Target, a methyltransferase from Alphaproteobacteria: MSADPAGVRAVYDRNAVAFDARRRESRMETGWISRFAALLPDGAEVLDLGCGSGEPVARLLLDAGFRVTGADFSPSMLRIARATFPRAEWIEADMRDLDLGRTFDGIVAWHSVFHLTVQEQRAALPRIAAHLRPGGVLMMTSGITEGESDGQVGKDRVYHASLDAAEYRRILAGQGVPVTEFVVDDPETGGSNILMARRS

Starting binder, a 78-residue minibinder: GRRPRRHTIRSRLVDGVFHYRIQVEGGEPVDMLVPAPHFISPELFAAADELDLTDDEIRAVAEDLIERRRALEAEAAR

The two are predicted to dock like this:
Amino acid sequence: MSADPAGVRAVYDRNAVAFDARRRESRMETGWISRFAALLPDGAEVLDLGCGSGEPVARLLLDAGFRVTGADFSPSMLRIARATFPRAEWIEADMRDLDLGRTFDGIVAWHSVFHLTVQEQRAALPRIAAHLRPGGVLMMTSGITEGESDGQVGKDRVYHASLDAAEYRRILAGQGVPVTEFVVDDPETGGSNILMARRS
Amino acid sequence: GRRPRRHTIRSRLVDGVFHYRIQVEGGEPVDMLVPAPHFISPELFAAADELDLTDDEIRAVAEDLIERRRALEAEAAR
């Protein structure tokens, strides 16, 4: 029985403190954030899309010297992020209708896009791509086969979905942000699938 | 840091679904089903919460799960 996609926000809201505590200890993302950072100029402006409390991704981006904006739909997560990282900008936003009114040198969507339904991802990806500047880089985690599944946050089940890997490539290429690397089953990050894409 | 606990995994492919049973040294086993063949990480993170795995333990389990899946896929293709 699949979790309700409409329930994802509430799951993260009620688990925000415990989720943040766990995420503060994670170092698994360090290598990928370093590779992402190496593609950007010093002091680049970077969006952490689905940022939660800012741990660990926004923290790693801040440590790399970037100007970080975090966007998330959970008020509970953003309260923690604002308290922990006052040097970054934190915006309550829903990626399903994302329109921040500006663009970035880089976007990281780590464990966030796959909370959207298949159709919501199809609609969101062009919007995400539109937030990249020329030469800008997207790094995103995903599944690779179209379908739905569940994850877990605390004691709560949480909705996951994926497009086919080829569809991610097709949509992003159609937006002028072709995928440059797509790693499947990366054991360093617990079996995550990670794509990198770059706006021409 | 701390030395990762040892784990064992039993694995089977049943009707297109990968069935894993993961046990960490001294603890109760956790069952994990992966019906989509390349979407391990969400299922592993759920099991990792239940098993209270560290990052190093997650990496070790993930590597083992991936290897076992490849072996099951190869056996099924014969």

The site on the target combined a stretch from Arg22 to Met28, strand and loop residues between Gly143 and Ser162, and a glycine-rich loop from Asp185 to Asn193. The binder met it with a loop containing His38 and Phe39, followed by two helices. All structures and outcomes described here came from a model's predictions, and none was measured in an experiment.

## Variant 1: I58F

Ile58, in the binder's second helix, rested against the target's Met28. Swapping it for phenylalanine scored far below the starting design. The model could no longer place the binder with confidence, so the reason is a guess: a rigid ring may have been too large for the space beside Met28.

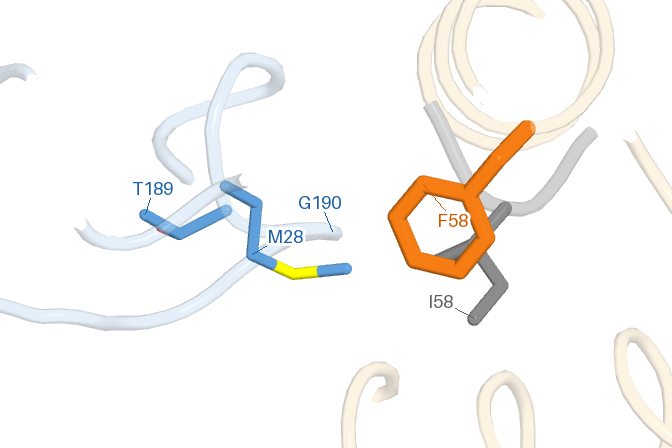
The I58F swap near target Met28, Thr189 and Gly190, with the old side chain gray, the new one orange and target residues blue. Dashes in these pictures mark polar contacts in a single prediction; the text follows the consensus of the predictions, so the two can differ.

## Variant 2: F39I

The binder's loop residue Phe39 lay against target Gly143 and Ser162. With isoleucine there, the predicted effect was strongly negative, and no reliable binding arrangement emerged. Glycine leaves backbone exposed, which a flat ring can probably cover better than a branched side chain.

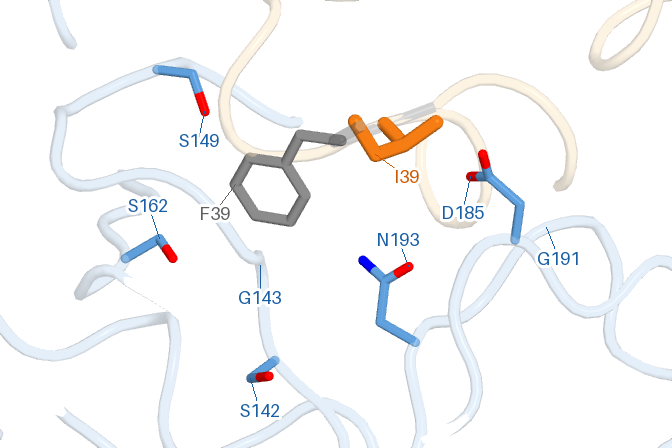
F39I, with target residues including Ser142, Gly143 and Ser162.

## Variant 3: E43F

Glu43, in the binder's first helix, only grazed target Ser149 and Asp150. Its replacement by phenylalanine scored above the starting design and became the current lead. The ring settled against both residues, while binder His38 gained contact with target Glu148 and Ser149, including a hydrogen bond to the Glu148 backbone. Removing an acid from beside Asp150 and adding surface for packing may both have helped.

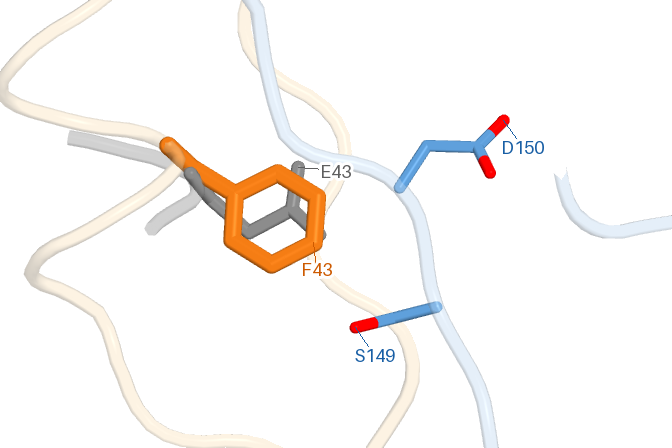
E43F beside target Ser149 and Asp150.

## Variant 4: D55K

Asp55, in the binder's second helix, hydrogen-bonded to the backbone of target Arg27 and Met28 and leaned on Met28. Lysine scored far below the current lead and left the binder's position uncertain. A carboxylate can accept hydrogen bonds from backbone NH groups, whereas lysine cannot, and its positive charge may also have been unwelcome near Arg27.

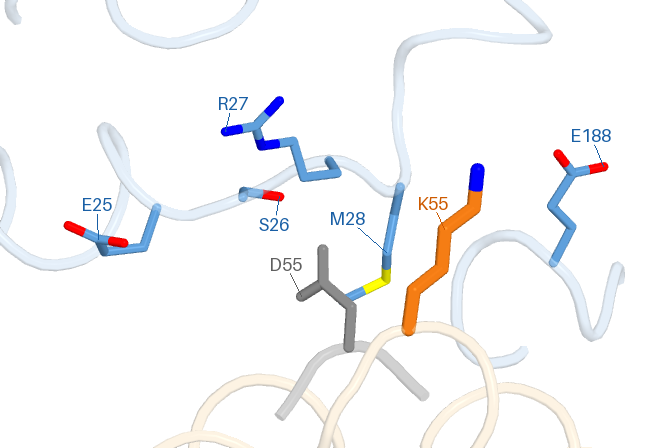
D55K near target Glu25, Ser26, Arg27 and Met28.

## Variant 5: P42M

Pro42, in the binder's first helix, touched target His160. Methionine had a positive predicted effect, and this variant took over as the current lead, retaining E43F. Met42 touched the same histidine, while binder His38 let go of target Glu148. The contacts alone did not explain the gain, though a longer, flexible side chain may have fitted the surface more closely.

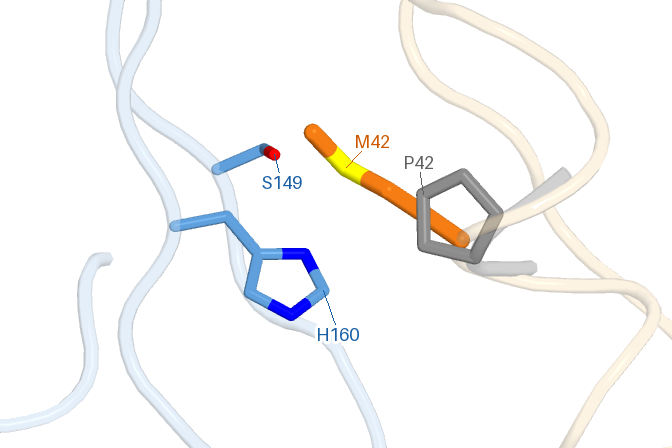
P42M with target Ser149 and His160.

## Variant 6: D55E

This swap lengthened binder Asp55, which at this stage bonded to the backbone of target Arg27 and lay against Met28. The variant scored level with the current lead and was not kept. Glu55 touched both residues and hydrogen-bonded to their backbones, although binder Arg69 lost its salt bridge to target Asp185. Either acid seemed able to serve this spot.

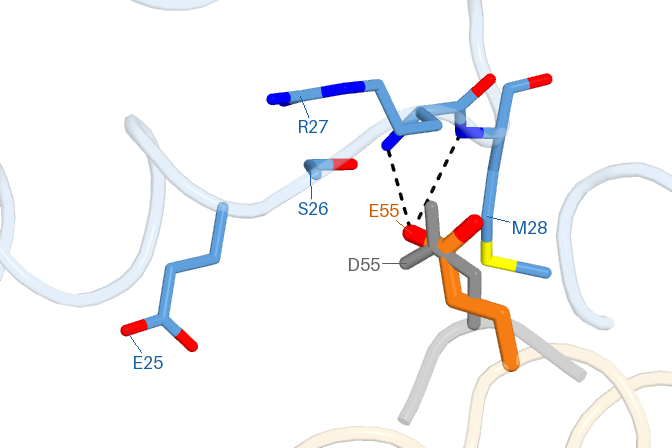
D55E alongside target Glu25 through Met28.

## Variant 7: A36Q

Ala36, in the binder's loop, had no lasting contact with the target. Glutamine scored above the current lead and was carried forward with E43F and P42M. Its amide hydrogen-bonded to target Ser149 and the Thr145 backbone. Binder Pro37 left Thr145, but His38 gained contact with target Ile144, a hydrogen bond to Asp185 and another from its own backbone to Asn193. A polar side chain long enough to reach the target probably helped seat the whole loop.

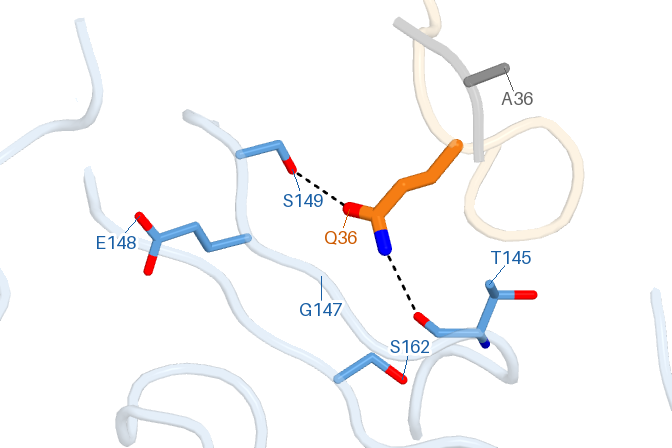
A36Q among target Thr145, Gly147, Glu148, Ser149 and Ser162.

## Variant 8: F39V

Binder Phe39, now nestled against target Phe114, Ser142 and Gly143, was swapped for valine. The predicted effect was negative. Val39 made no consistent contact, binder Gln36 lost its hydrogen bonds, and binder Arg59 lost its bond to the backbone of target Glu188. Together with the isoleucine result, this suggested that the position needed the reach and flat face of a ring.

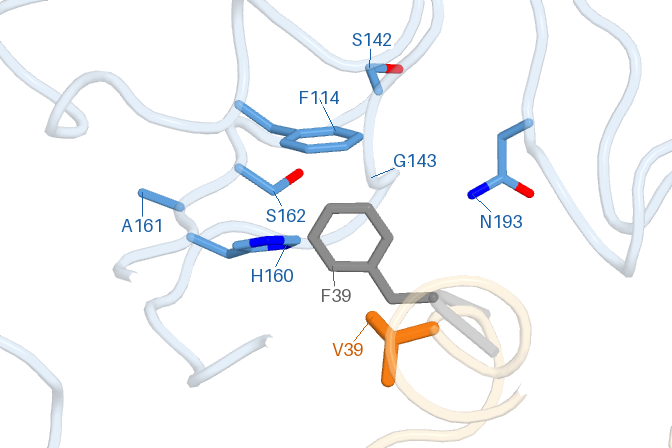
F39V, with target residues including Phe114, Ser142 and Gly143.

## Variant 9: R59Y

Arg59, in the binder's second helix, engaged target Glu188 through packing, a salt bridge and a hydrogen bond to its backbone. The tyrosine variant scored far below the current lead. The ring lay against target Pro187 and Glu188, but the binder shifted, breaking the Gln36 hydrogen bonds and pulling His38 off target Ile144. Accommodating a stiff, bulky ring may have displaced the rest of the interface.

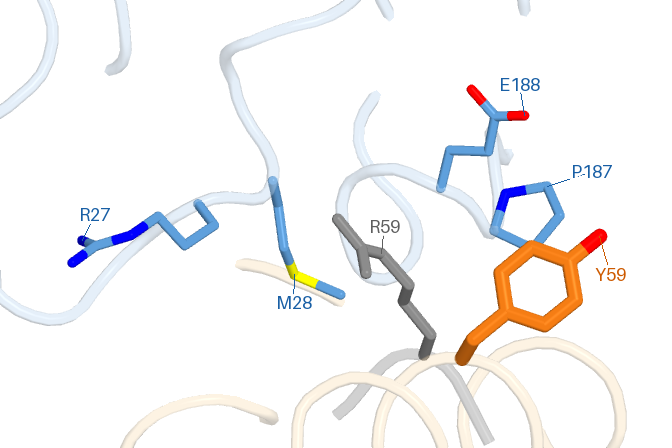
R59Y near target Arg27, Met28, Pro187 and Glu188.

## Variant 10: I40L

Ile40, in the binder's first helix, just brushed target Gly190 and Gly191. Leucine had an essentially neutral predicted effect, so isoleucine stayed. Leu40 made firmer contact with Gly191, while hydrogen bonds disappeared between binder Gln36 and target Thr145, and between binder Arg59 and target Glu188. The gain and losses may have offset each other, or simply mattered little.

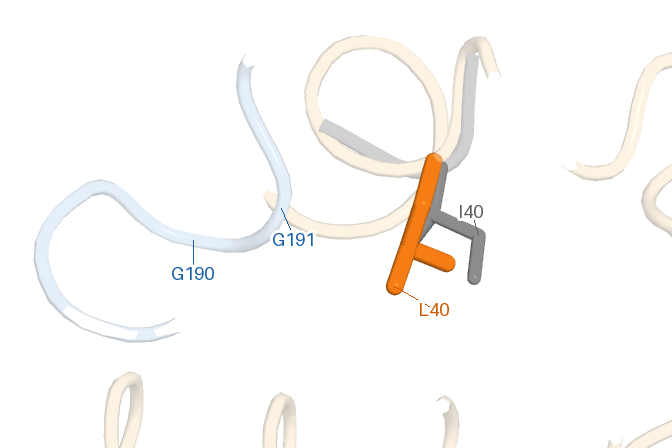
I40L next to target Gly190 and Gly191.

## Variant 11: M42L

In the current lead, binder Met42 reached target His111, Phe114 and His160. Swapping in leucine scored about the same, and methionine was retained. Of those partners, Leu42 kept only His160. Binder Gln36 moved its backbone bond from target Thr145 to Glu148, binder Phe45 met target Met28, and binder Arg59 lost its hydrogen bond to target Glu188. A sizeable aliphatic side chain against His160 appeared sufficient.

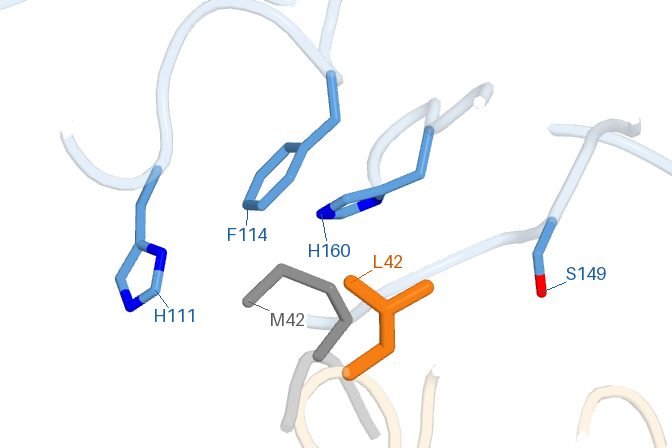
M42L with target His111, Phe114, Ser149 and His160.

## Variant 12: F45T

Phe45, in the binder's first helix, made no persistent contact with the target. Threonine at this position scored below the current lead. It made none either, but binder Gln36 lost its bond to target Ser149, and binder Phe39 separated from target Ser142. The cause was probably indirect: the ring may have supported the binder's own fold, and threonine is a poorer helix former.

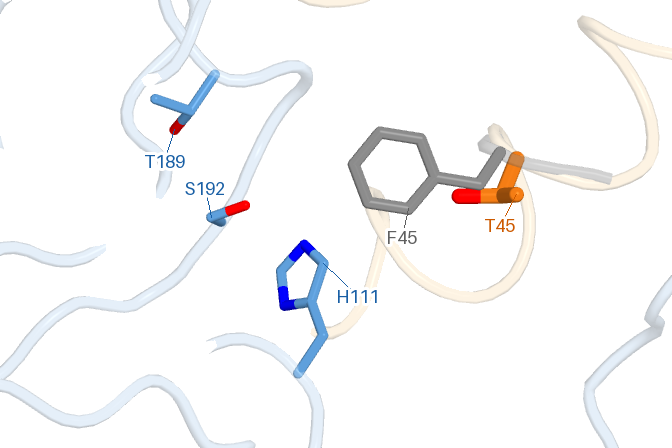
F45T near target His111, Thr189 and Ser192.

## Variant 13: I66L

Ile66, in the binder's second helix, covered target Asp185 and Pro187. The predicted effect of leucine was negligible, and the current lead stood. Leu66 touched only Asp185, while binder Ile40 gained contact with target Gly191. This spot seemed to tolerate a change of shape between similarly sized hydrophobic residues.

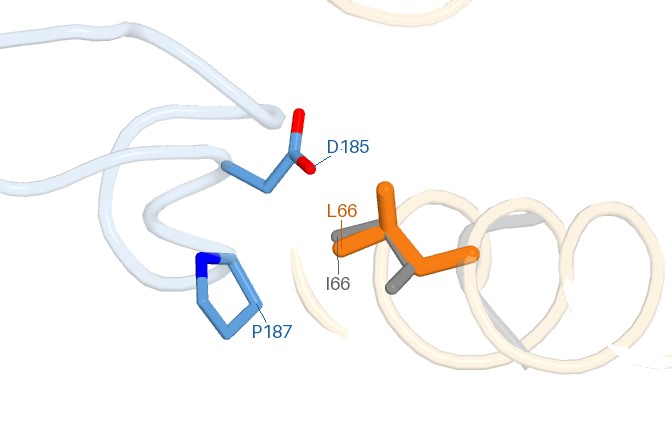
I66L beside target Asp185 and Pro187.

## Variant 14: D55F

Phenylalanine replaced binder Asp55, which touched target Met28 and bonded to the Arg27 and Met28 backbone. The predicted effect was negative. The ring spread over target Glu25, Ser26 and Met28 without hydrogen bonding. Binder Ser41 and Phe45 gained contacts with target Ser192 and Met28, respectively, while binder Arg59 lost its hydrogen bond to target Glu188. Extra packing apparently could not replace the backbone bonds that either acid supplied.

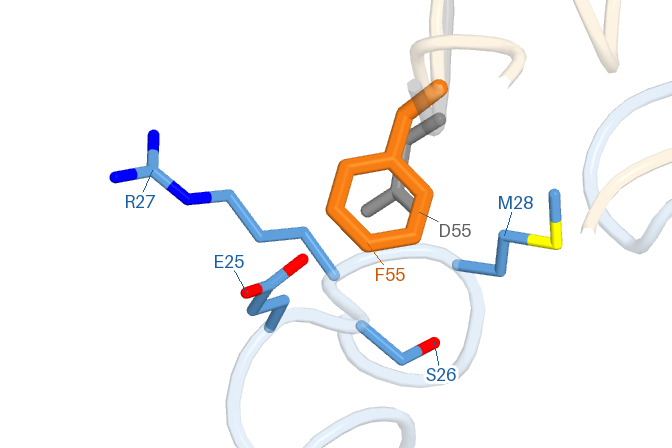
D55F against target Glu25 through Met28.

## Variant 15: H38F

The binder's loop residue His38 sat against target Ile144 and Val184, bonding to Asp185 and, through its own backbone, to Asn193. Phenylalanine scored far below the current lead. Its ring lay instead against target Gly147, Glu148 and Ser149, and binder Gln36 lost its hydrogen bonds. New contacts from binder Pro37 and Ser41 did not compensate. Histidine's ring nitrogens, which phenylalanine lacks, likely helped hold the loop in place.

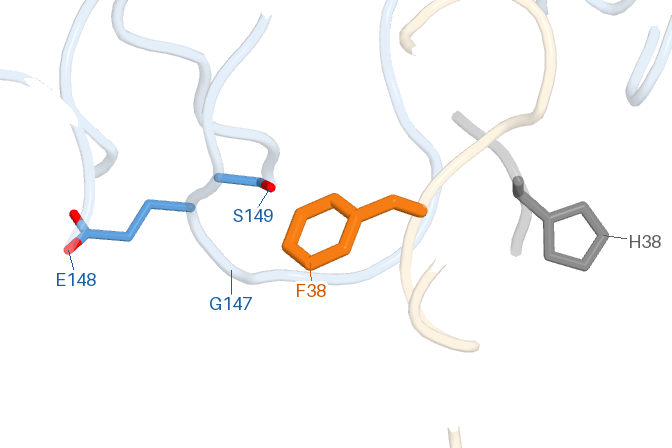
H38F near target Gly147, Glu148 and Ser149, with the old binder overlaid on the new pose.

## Variant 16: P37N

Pro37, in the same binder loop, had no regular partner on the target. Asparagine produced a strongly negative predicted effect. Asn37 touched target Thr145, and binder Ser41 gained contacts with target Gly190 and Gly191. However, binder Gln36 lost its hydrogen bonds, and binder His38 traded target Ile144 for Ser149. Proline restricts backbone rotation, so it may have kept its neighbors pointing toward their partners.

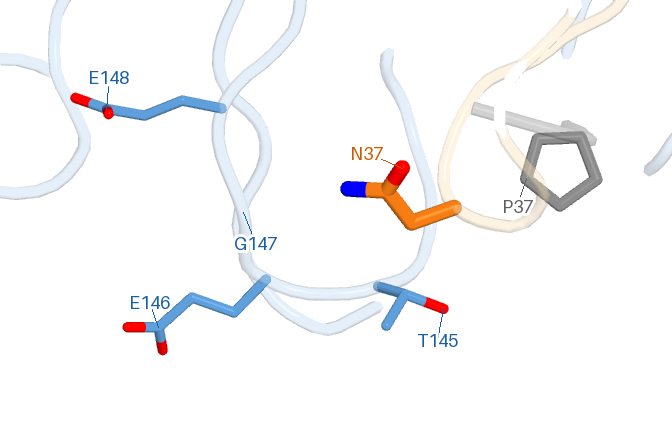
P37N near target Thr145 through Glu148, with the old binder overlaid on the new pose.

## Variant 17: R59A

This swap trimmed binder Arg59, the salt-bridge and hydrogen-bond partner of target Glu188, to alanine. The variant scored on a par with the current lead and was not adopted. Ala59 scarcely reached target Pro187 and Glu188, while binder Phe45 gained contact with target Met28 and Gly190. The salt bridge thus appeared dispensable, suggesting that tyrosine's trouble lay in its shape more than in the missing charge.

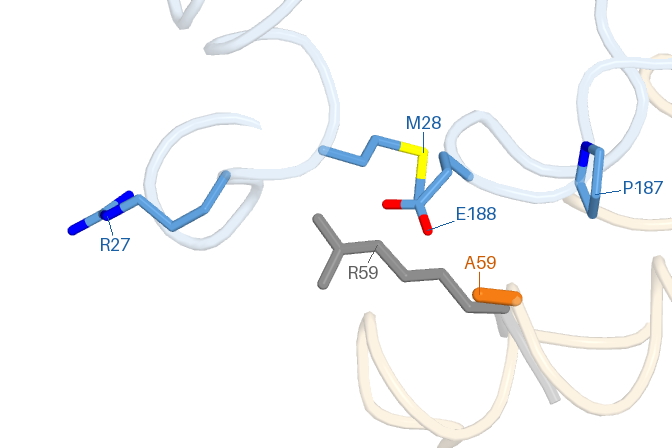
R59A near target Arg27, Met28, Pro187 and Glu188.

## The final design

The best design was variant 7, carrying A36Q+P42M+E43F. It scored far above the starting binder, and its interface was predicted with confidence.

Final sequence: GRRPRRHTIRSRLVDGVFHYRIQVEGGEPVDMLVPQPHFISMFLFAAADELDLTDDEIRAVAEDLIERRRALEAEAAR

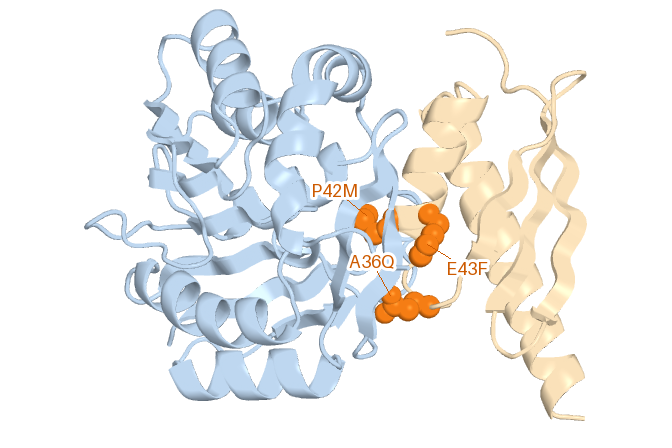
The final complex, with the target pale blue, the binder pale orange and the side chains changed from the start shown as orange spheres.

## What the target wanted

The predictions favored a precisely shaped binder loop: glutamine at 36 reaching target Thr145 and Ser149, proline at 37, histidine at 38 between target Ile144 and Asp185, and phenylalanine at 39 over target Phe114 and Gly143.

In the binder's first helix, they favored methionine or leucine at 42 against target His160, and phenylalanine over glutamate at 43, although that ring was not among the steady final contacts. Phe45 was also worth keeping despite lacking a consistent target partner. In the second helix, they favored an acid at 55 facing the backbone of target Arg27 and Met28, with isoleucine at 58 against Met28. Binder positions 40 and 66 accepted isoleucine or leucine, and 59 accepted arginine or alanine.

The choices to avoid, by these predictions, were the aromatic rings tried at binder positions 55, 58 and 59, lysine at 55, isoleucine or valine at 39, threonine at 45, phenylalanine at 38 and asparagine at 37. New contacts did not rescue the variants that dislodged His38 from its place against the target.